The target is a ubiquitin-like protease family profile domain-containing protein from Neoptera, possibly just one domain of it.

Target sequence: MNELPQRPLTETDLLKYVKKWNIRGFRGIFSRDTLPKVIHKNEKGIINLDDSSGQGTHWVAYSKRNKLVKYFDSYGDLRPPIEVEMYLSSNRGVIQYNYKRYQHMNSVNCGHLCLLFLKGEIE

Starting minibinder sequence: QPDVFPLLSRPFQRRFPRGLRRFRRQVDEAAARGDVERSREVHRDRLRFHARAREEALREVAAQ

Predicted structure:
């Protein structure tokens, strides 16, 4: 955990650690408007929920294995935006939301926590 | 001093401000109606709320 940069993670950082930790099944990093049409049977990914008005970046992650799609938002307070839900359920998946908070509301570690989720160190 | 990079491996409990609880209700209502634009609006407002909290925390750290 202390291996990760002590700063907000960029897309480049996220890709670096996905590769370094050999996170299998990783499809890519998307925004709400760049999601593919249909999720694969087994797939992991990261989604940027950023507001294009420049308010800030929030990374969320998902992990689909067969019909179960685990959705991870480190704030743990909201279901995903509807377009993200449509993608995550686009291949007969049922979405499991993480209504547990891992991130303080004033912190910048959402990317760090997404990587831990994808690595399997947190649910 | 605020910790803007907590290394958390398990969930924790902390009181949410009322505004955050309202966001959850609003997004659930939008989803029940299929209201894509409202769902986006609530998520944007939630992100703006967190961005303001982060900026305040970062300023406190820098002022030390």
């Amino acid at each position: 955990m202390n291996e990760l940069p002590q700063r907000p993670l960029t897309e480049t950082d996220l890709l670096k650690y996905v590769k370094k930790w050999n996170i299998r099944g990783f499809r890519g990093i998307f925004s709400r408007d760049t999601l593919p049409k249909v999720i694969h049977k087994n797939e992991k990914g990261i989604i940027n929920l950023d507001d294009s008005s420049g308010q800030g970046t929030h990374w969320v992650a998902y992990s689909k294995r067969n019909k179960l799609v685990k959705y991870f938002d480190s704030y743990g307070d909201l279901r995903p935006p509807i377009e993200v839900e449509m993608y995550l359920s686009s291949n007969r998946g049922v979405i499991q939301y993480n209504y547990k908070r891992y991130q303080h509301m004033n912190s910048v570690n959402c990317g760090h926590l997404c990587l831990l989720f994808l690595k399997g160190e947190i649910e | 001093q605020p910790d803007v990079f907590p290394l958390l491996s398990r969930p924790f409990q902390r009181r949410f401000p009322r505004g955050l609880r309202r966001f959850r209700r609003q997004v659930d209502e939008a989803a029940a109606r299929g209201d894509v634009e409202r769902s986006r609006e609530v998520h944007r407002d939630r992100l703006r709320f967190h961005a303001r909290a982060r900026e305040e925390a970062l300023r406190e750290v820098a002022a030390q």

All structures and binding changes here are computed predictions, not measurements.

The first variant, H43W, is predicted to strengthen binding. On the binder's second helix, histidine packs against target L78, P80 and P81 and hydrogen bonds to the R79 backbone. Tryptophan keeps all of this and also reaches target L49, so the larger ring probably fills this hydrophobic patch better. Although binder R46 loses its salt bridge to target D73, the variant becomes the parent sequence.

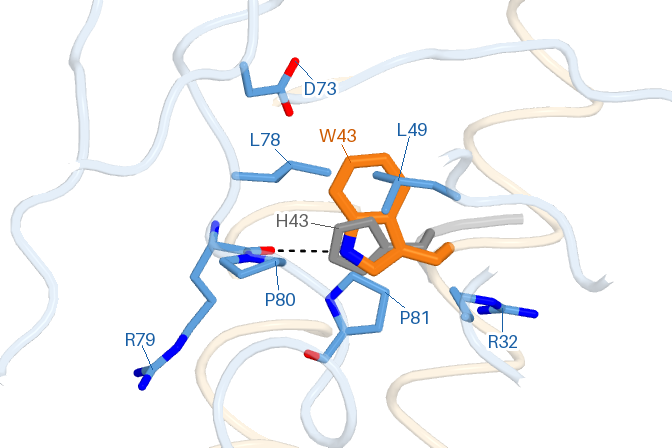
H43W (old side chain gray, new orange) with target residues in blue, including L49, L78, P80 and P81. In every panel, a dashed line is a polar contact in that particular model; the description keeps to bonds found in a majority of the models.

H50R, further along that helix, is predicted to weaken binding sharply. The histidine lies against target Y75, but with arginine the complex cannot be modelled reliably, leaving no contacts to explain the loss.

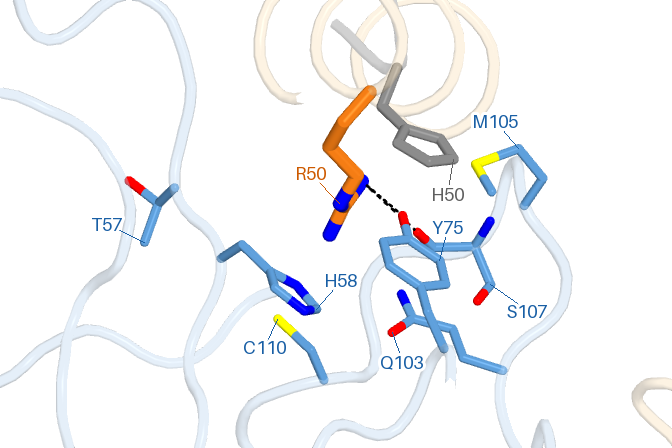
H50R with target H58, Y75 and M105.

With V27A in the first helix, predicted binding strengthens greatly. Valine touches target R79, while alanine touches both L78 and R79. The binder shifts, and its N-terminal Q1, P2 and D3 gain backbone hydrogen bonds to target H104 and N106. A smaller side chain may let the helix settle in a way that brings this tail into reach. V27A is carried forward.

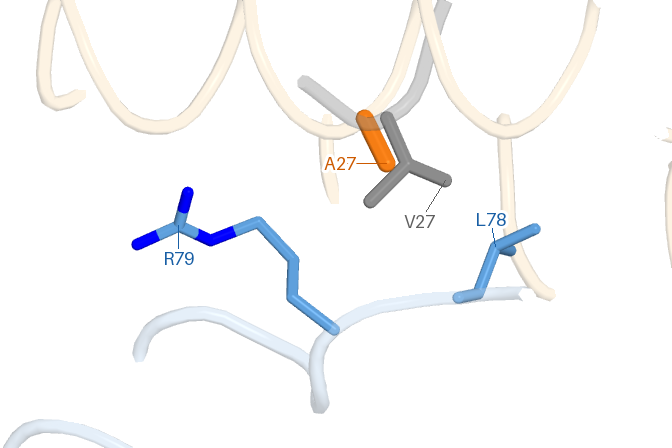
V27A with target L78 and R79.

V4I/S39V/R46M is predicted to weaken binding severely. In the parent sequence, V4 makes a backbone hydrogen bond to target N106, S39 bonds to the backbone of target I82, and R46 pairs with target D77. The mutations remove a hydroxyl and a charge, but no dependable pose emerges and none can be blamed individually.

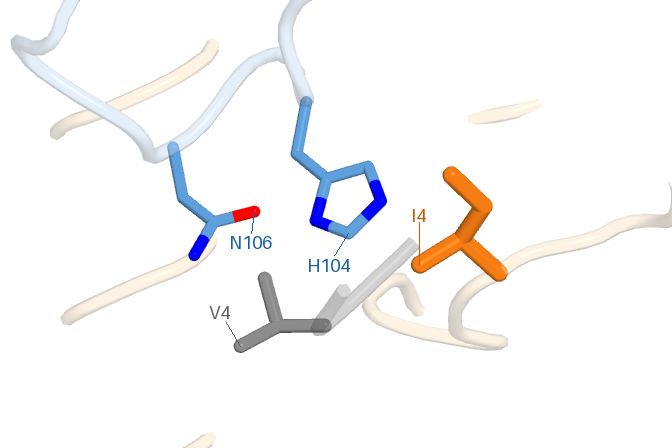
V4I, laid onto the parent's pose, with target H104 and N106.

Q1E/R46S/H50R leaves predicted binding about the same. E1 keeps the backbone bond to target H104 and adds contact with S107. Serine at 46 gives up the packing on target Y75 and the salt bridge to D77, but R50 now pairs with D77, which may compensate. The parent sequence stays.

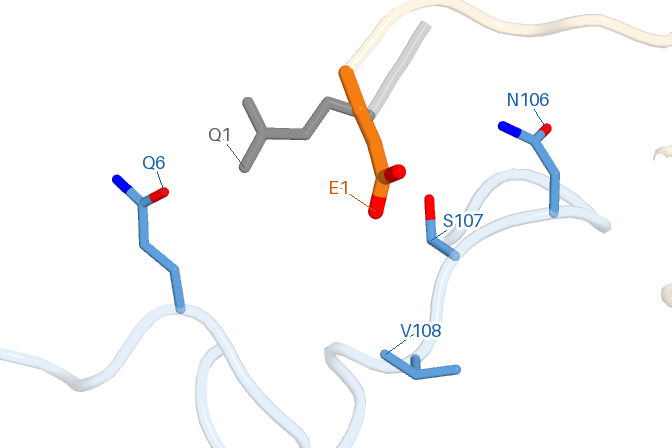
Q1E with target Q6, N106, S107 and V108.

H50R alone, now on the parent containing V27A, is also predicted to make little difference. Arginine stays against target Y75 and trades histidine's packing and backbone hydrogen bond at M105 for the D77 salt bridge, apparently an even exchange. It is not kept, but the contrast with its earlier result shows how much a mutation can depend on its background.

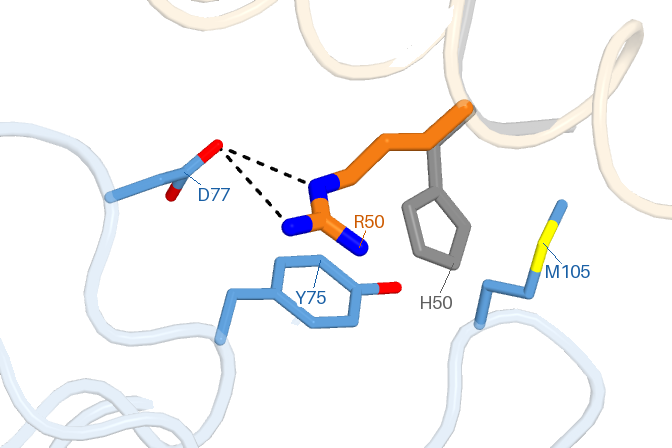
H50R with target Y75, D77 and M105.

Weaker binding is predicted for A57G, late in the second helix. Alanine's methyl group rests on target M105, whereas glycine makes no lasting contact. Binder L8 picks up M105, but that seems not to offset the missing methyl and glycine's tendency to loosen helices.

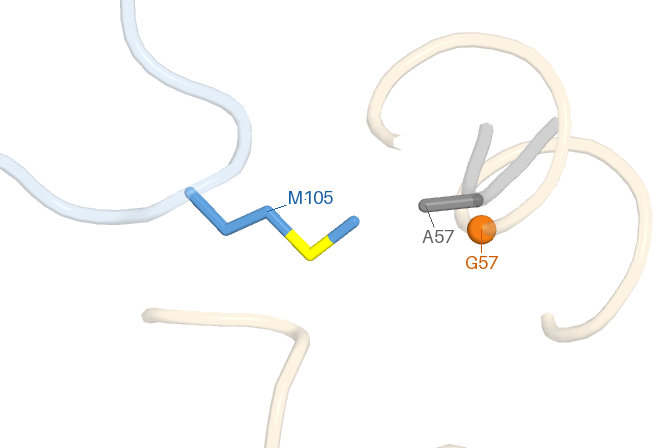
A57G with target M105.

Q1D is predicted to weaken binding substantially. Glutamine's backbone bond to target H104 disappears, and aspartate only grazes target M1 and N109. The pose shifts, and binder residues 2 to 4 lose their backbone bonds to H104 and N106. Since glutamate was tolerated here alongside other mutations, negative charge alone is an unlikely cause.

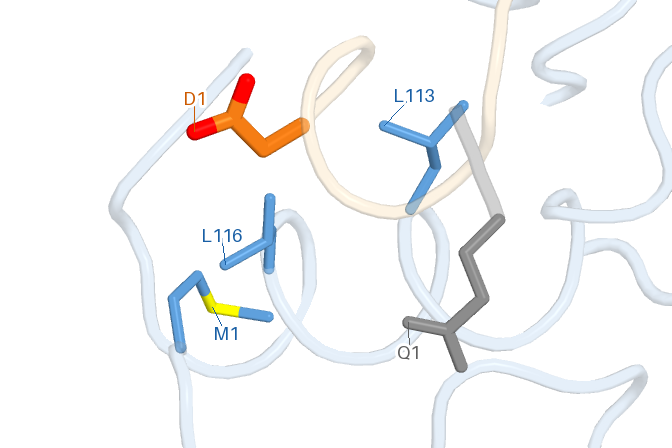
Q1D, with the old binder laid onto the new pose, and target M1, L113 and L116.

S39D/R46Y/H50R is predicted to strengthen binding. D39 keeps serine's bond to the target I82 backbone and adds a salt bridge to target R32. Y46 packs against target Y75, D77 and L78, replacing arginine's salt bridge to D77 with a hydrogen bond, while R50 takes over the charge pairing. The gain comes despite like charges nearby, target E83 by D39 and target R101 by R50, and the loss of backbone bonds from binder W43 and Q1. H50R alone was neutral, so the other mutations probably contribute, though their shares cannot be separated. All three enter the parent sequence.

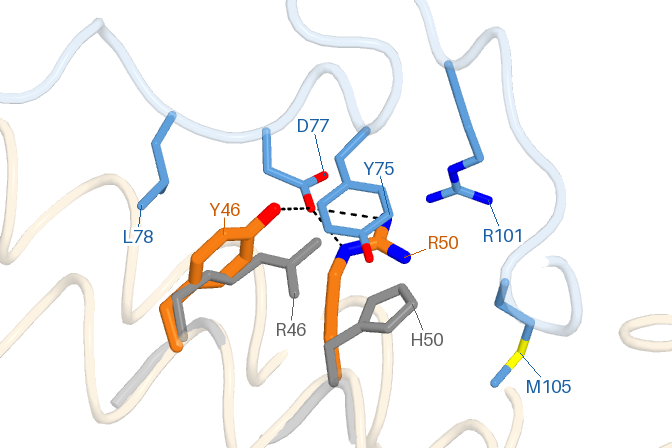
R46Y and H50R with target Y75, D77, L78, R101 and M105.

In the first helix, R24F is predicted to weaken binding. Arginine hydrogen bonds to the target D77 backbone and packs against L78 and Y99. Phenylalanine touches D77 and L78 but cannot donate that bond and misses Y99, suggesting that this site suits a long side chain with a polar tip.

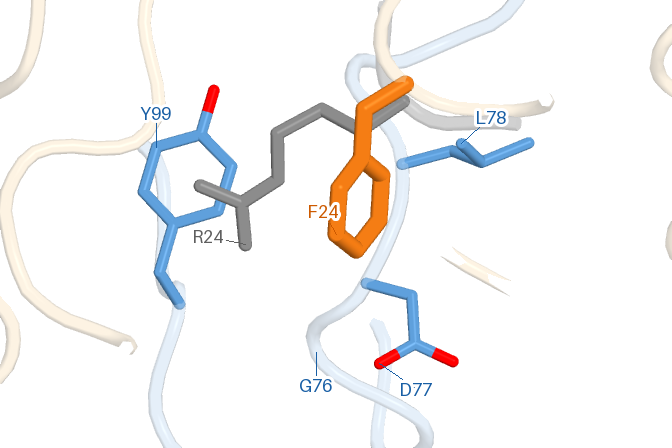
R24F with target G76, D77, L78 and Y99.

For D3Y/L47V/A53L, binding is predicted to weaken markedly. Y3 only brushes target H104, where aspartate packed, and the tail's backbone bonds to N106 vanish. The shorter V47 gives up leucine's packing against target L49, D51 and H58. L53 finds no stable partner, where alanine had slight contact with target M105. Any of these could contribute.

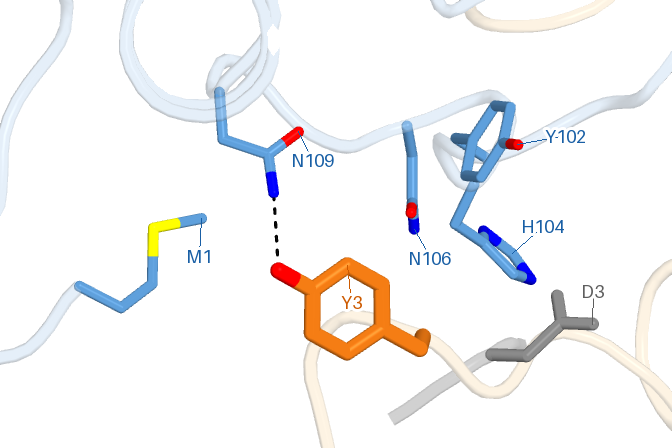
D3Y with target M1, Y102, H104, N106 and N109.

L20S is predicted to weaken binding. Leucine in the first helix lies against target D77, while serine scarcely reaches D77 or R101. The binder shifts and its tail lets go of target H104 and N106, so leucine's bulk may help hold the whole binder in position.

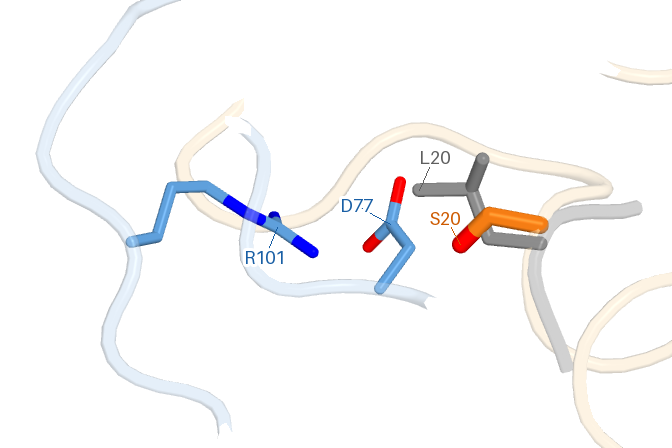
L20S with target D77 and R101.

Predicted binding weakens with Q1H. In this parent, glutamine only skims target H104, N106 and S107, and histidine has no consistent contact. Binder F5 also leaves target M105, but these small changes offer only a partial explanation.

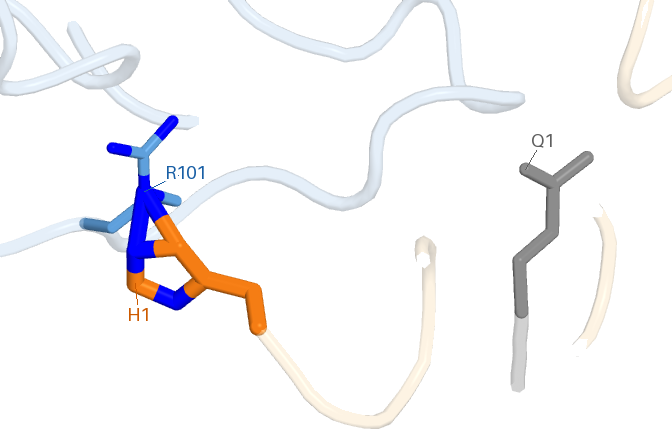
Q1H, with the old binder laid onto the new pose, and target R101.

E55D, in the second helix, is predicted to weaken binding. Neither side chain holds a contact with the target, yet the pose shifts and the tail loses its hold on target H104 and N106. The effect is presumably indirect, perhaps because aspartate supports a helix less well than glutamate.

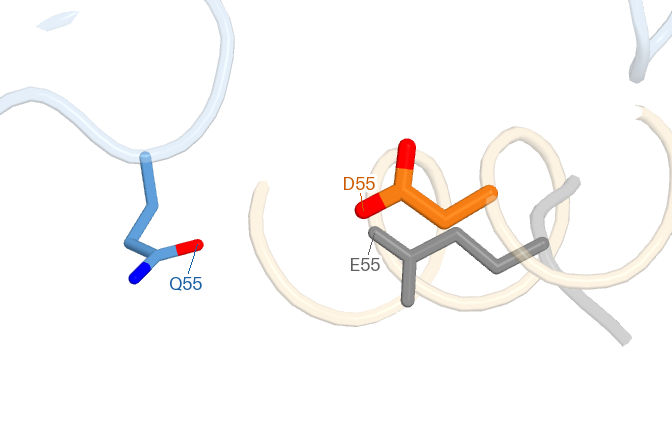
Binder mutation E55D with target Q55.

The reversion W43H is predicted to weaken binding. Histidine keeps target L78 and P81 and regains the R79 backbone bond, but loses L49, while binder R40 loses its salt bridge to target D33. As in the first variant, the ring that reaches L49 fares better, suggesting that hydrophobic coverage matters more here than the hydrogen bond.

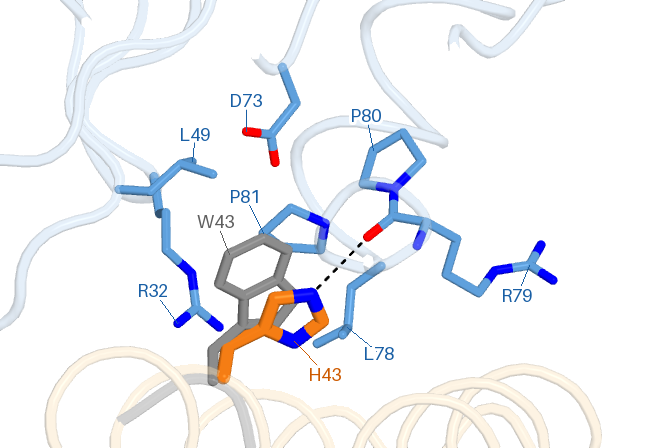
W43H with target L49, L78, R79, P80 and P81.

A27G/A30S/R40Y is predicted to weaken binding drastically. In the parent sequence, A27 packs against target L78, A30 lightly touches I82, and R40 forms salt bridges with D33 and E83. The variant has no trustworthy pose. Removing that positive charge and weakening the first helix are both plausible causes, and neither is tested alone.

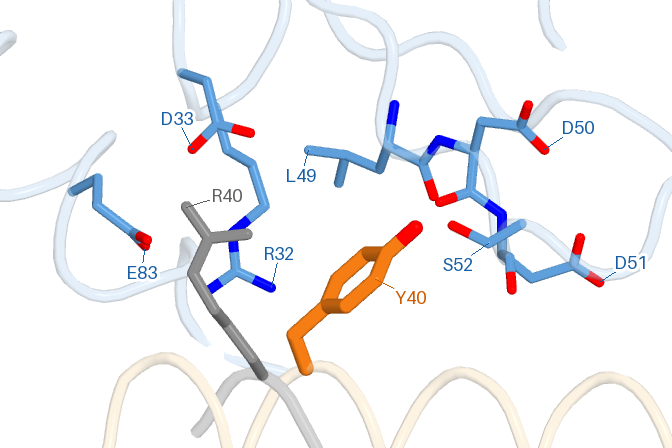
R40Y, laid onto the parent's pose, with target R32, D33 and E83.

D3S is predicted to weaken binding. Aspartate packs against target H104, whereas serine has no persistent contact. The pose shifts and binder P2 and V4 lose their backbone bonds to target N106, as they did in the variant containing D3Y. Aspartate may help keep the tail aligned.

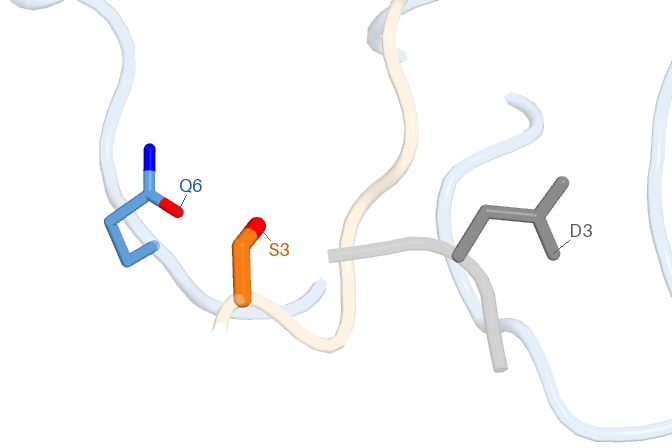
D3S, with the old binder laid onto the new pose, and target Q6.

The best design overall is V27A/S39D/H43W/R46Y/H50R, which has a confidently modelled interface and is predicted to bind much more strongly than the starting sequence.

Final sequence: QPDVFPLLSRPFQRRFPRGLRRFRRQADEAAARGDVERDREVWRDYLRFRARAREEALREVAAQ

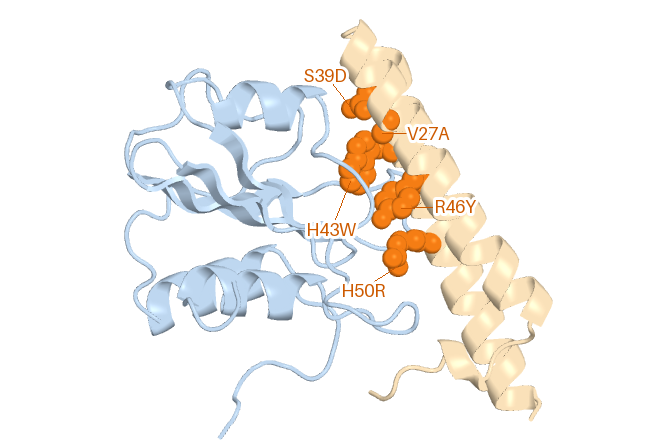
The final complex, with the target pale blue, the binder pale orange and side chains that differ from the start as orange spheres.

The predictions favor a binder that covers the target's Y75 to E83 stretch with two helices and lays its N-terminal tail along H104 to N106. The clearest preferences are a large aromatic at binder position 43, reaching target L49, L78 and P81, and a small alanine at 27 against target L78. Around target D77, they favor leucine at 20 for packing and arginine at 24 for a backbone hydrogen bond, along with alanine at 57 against target M105.

Other preferences rest on combined mutations and are less certain. Binder Y46 and R50 share target Y75 and D77, L47 covers target L49 and H58, and the charges of D39 and R40 complement target R32, D33 and E83.

The predictions argue against shrinking binder positions 20, 43 or 57, returning to valine at 27, or putting phenylalanine at 24. They also disfavor aspartate or histidine at 1, serine at 3 and aspartate at 55. Several variants with weaker predicted binding lose the tail's backbone bonds to target N106, even when the mutation lies outside the tail, so those bonds are worth checking after any change.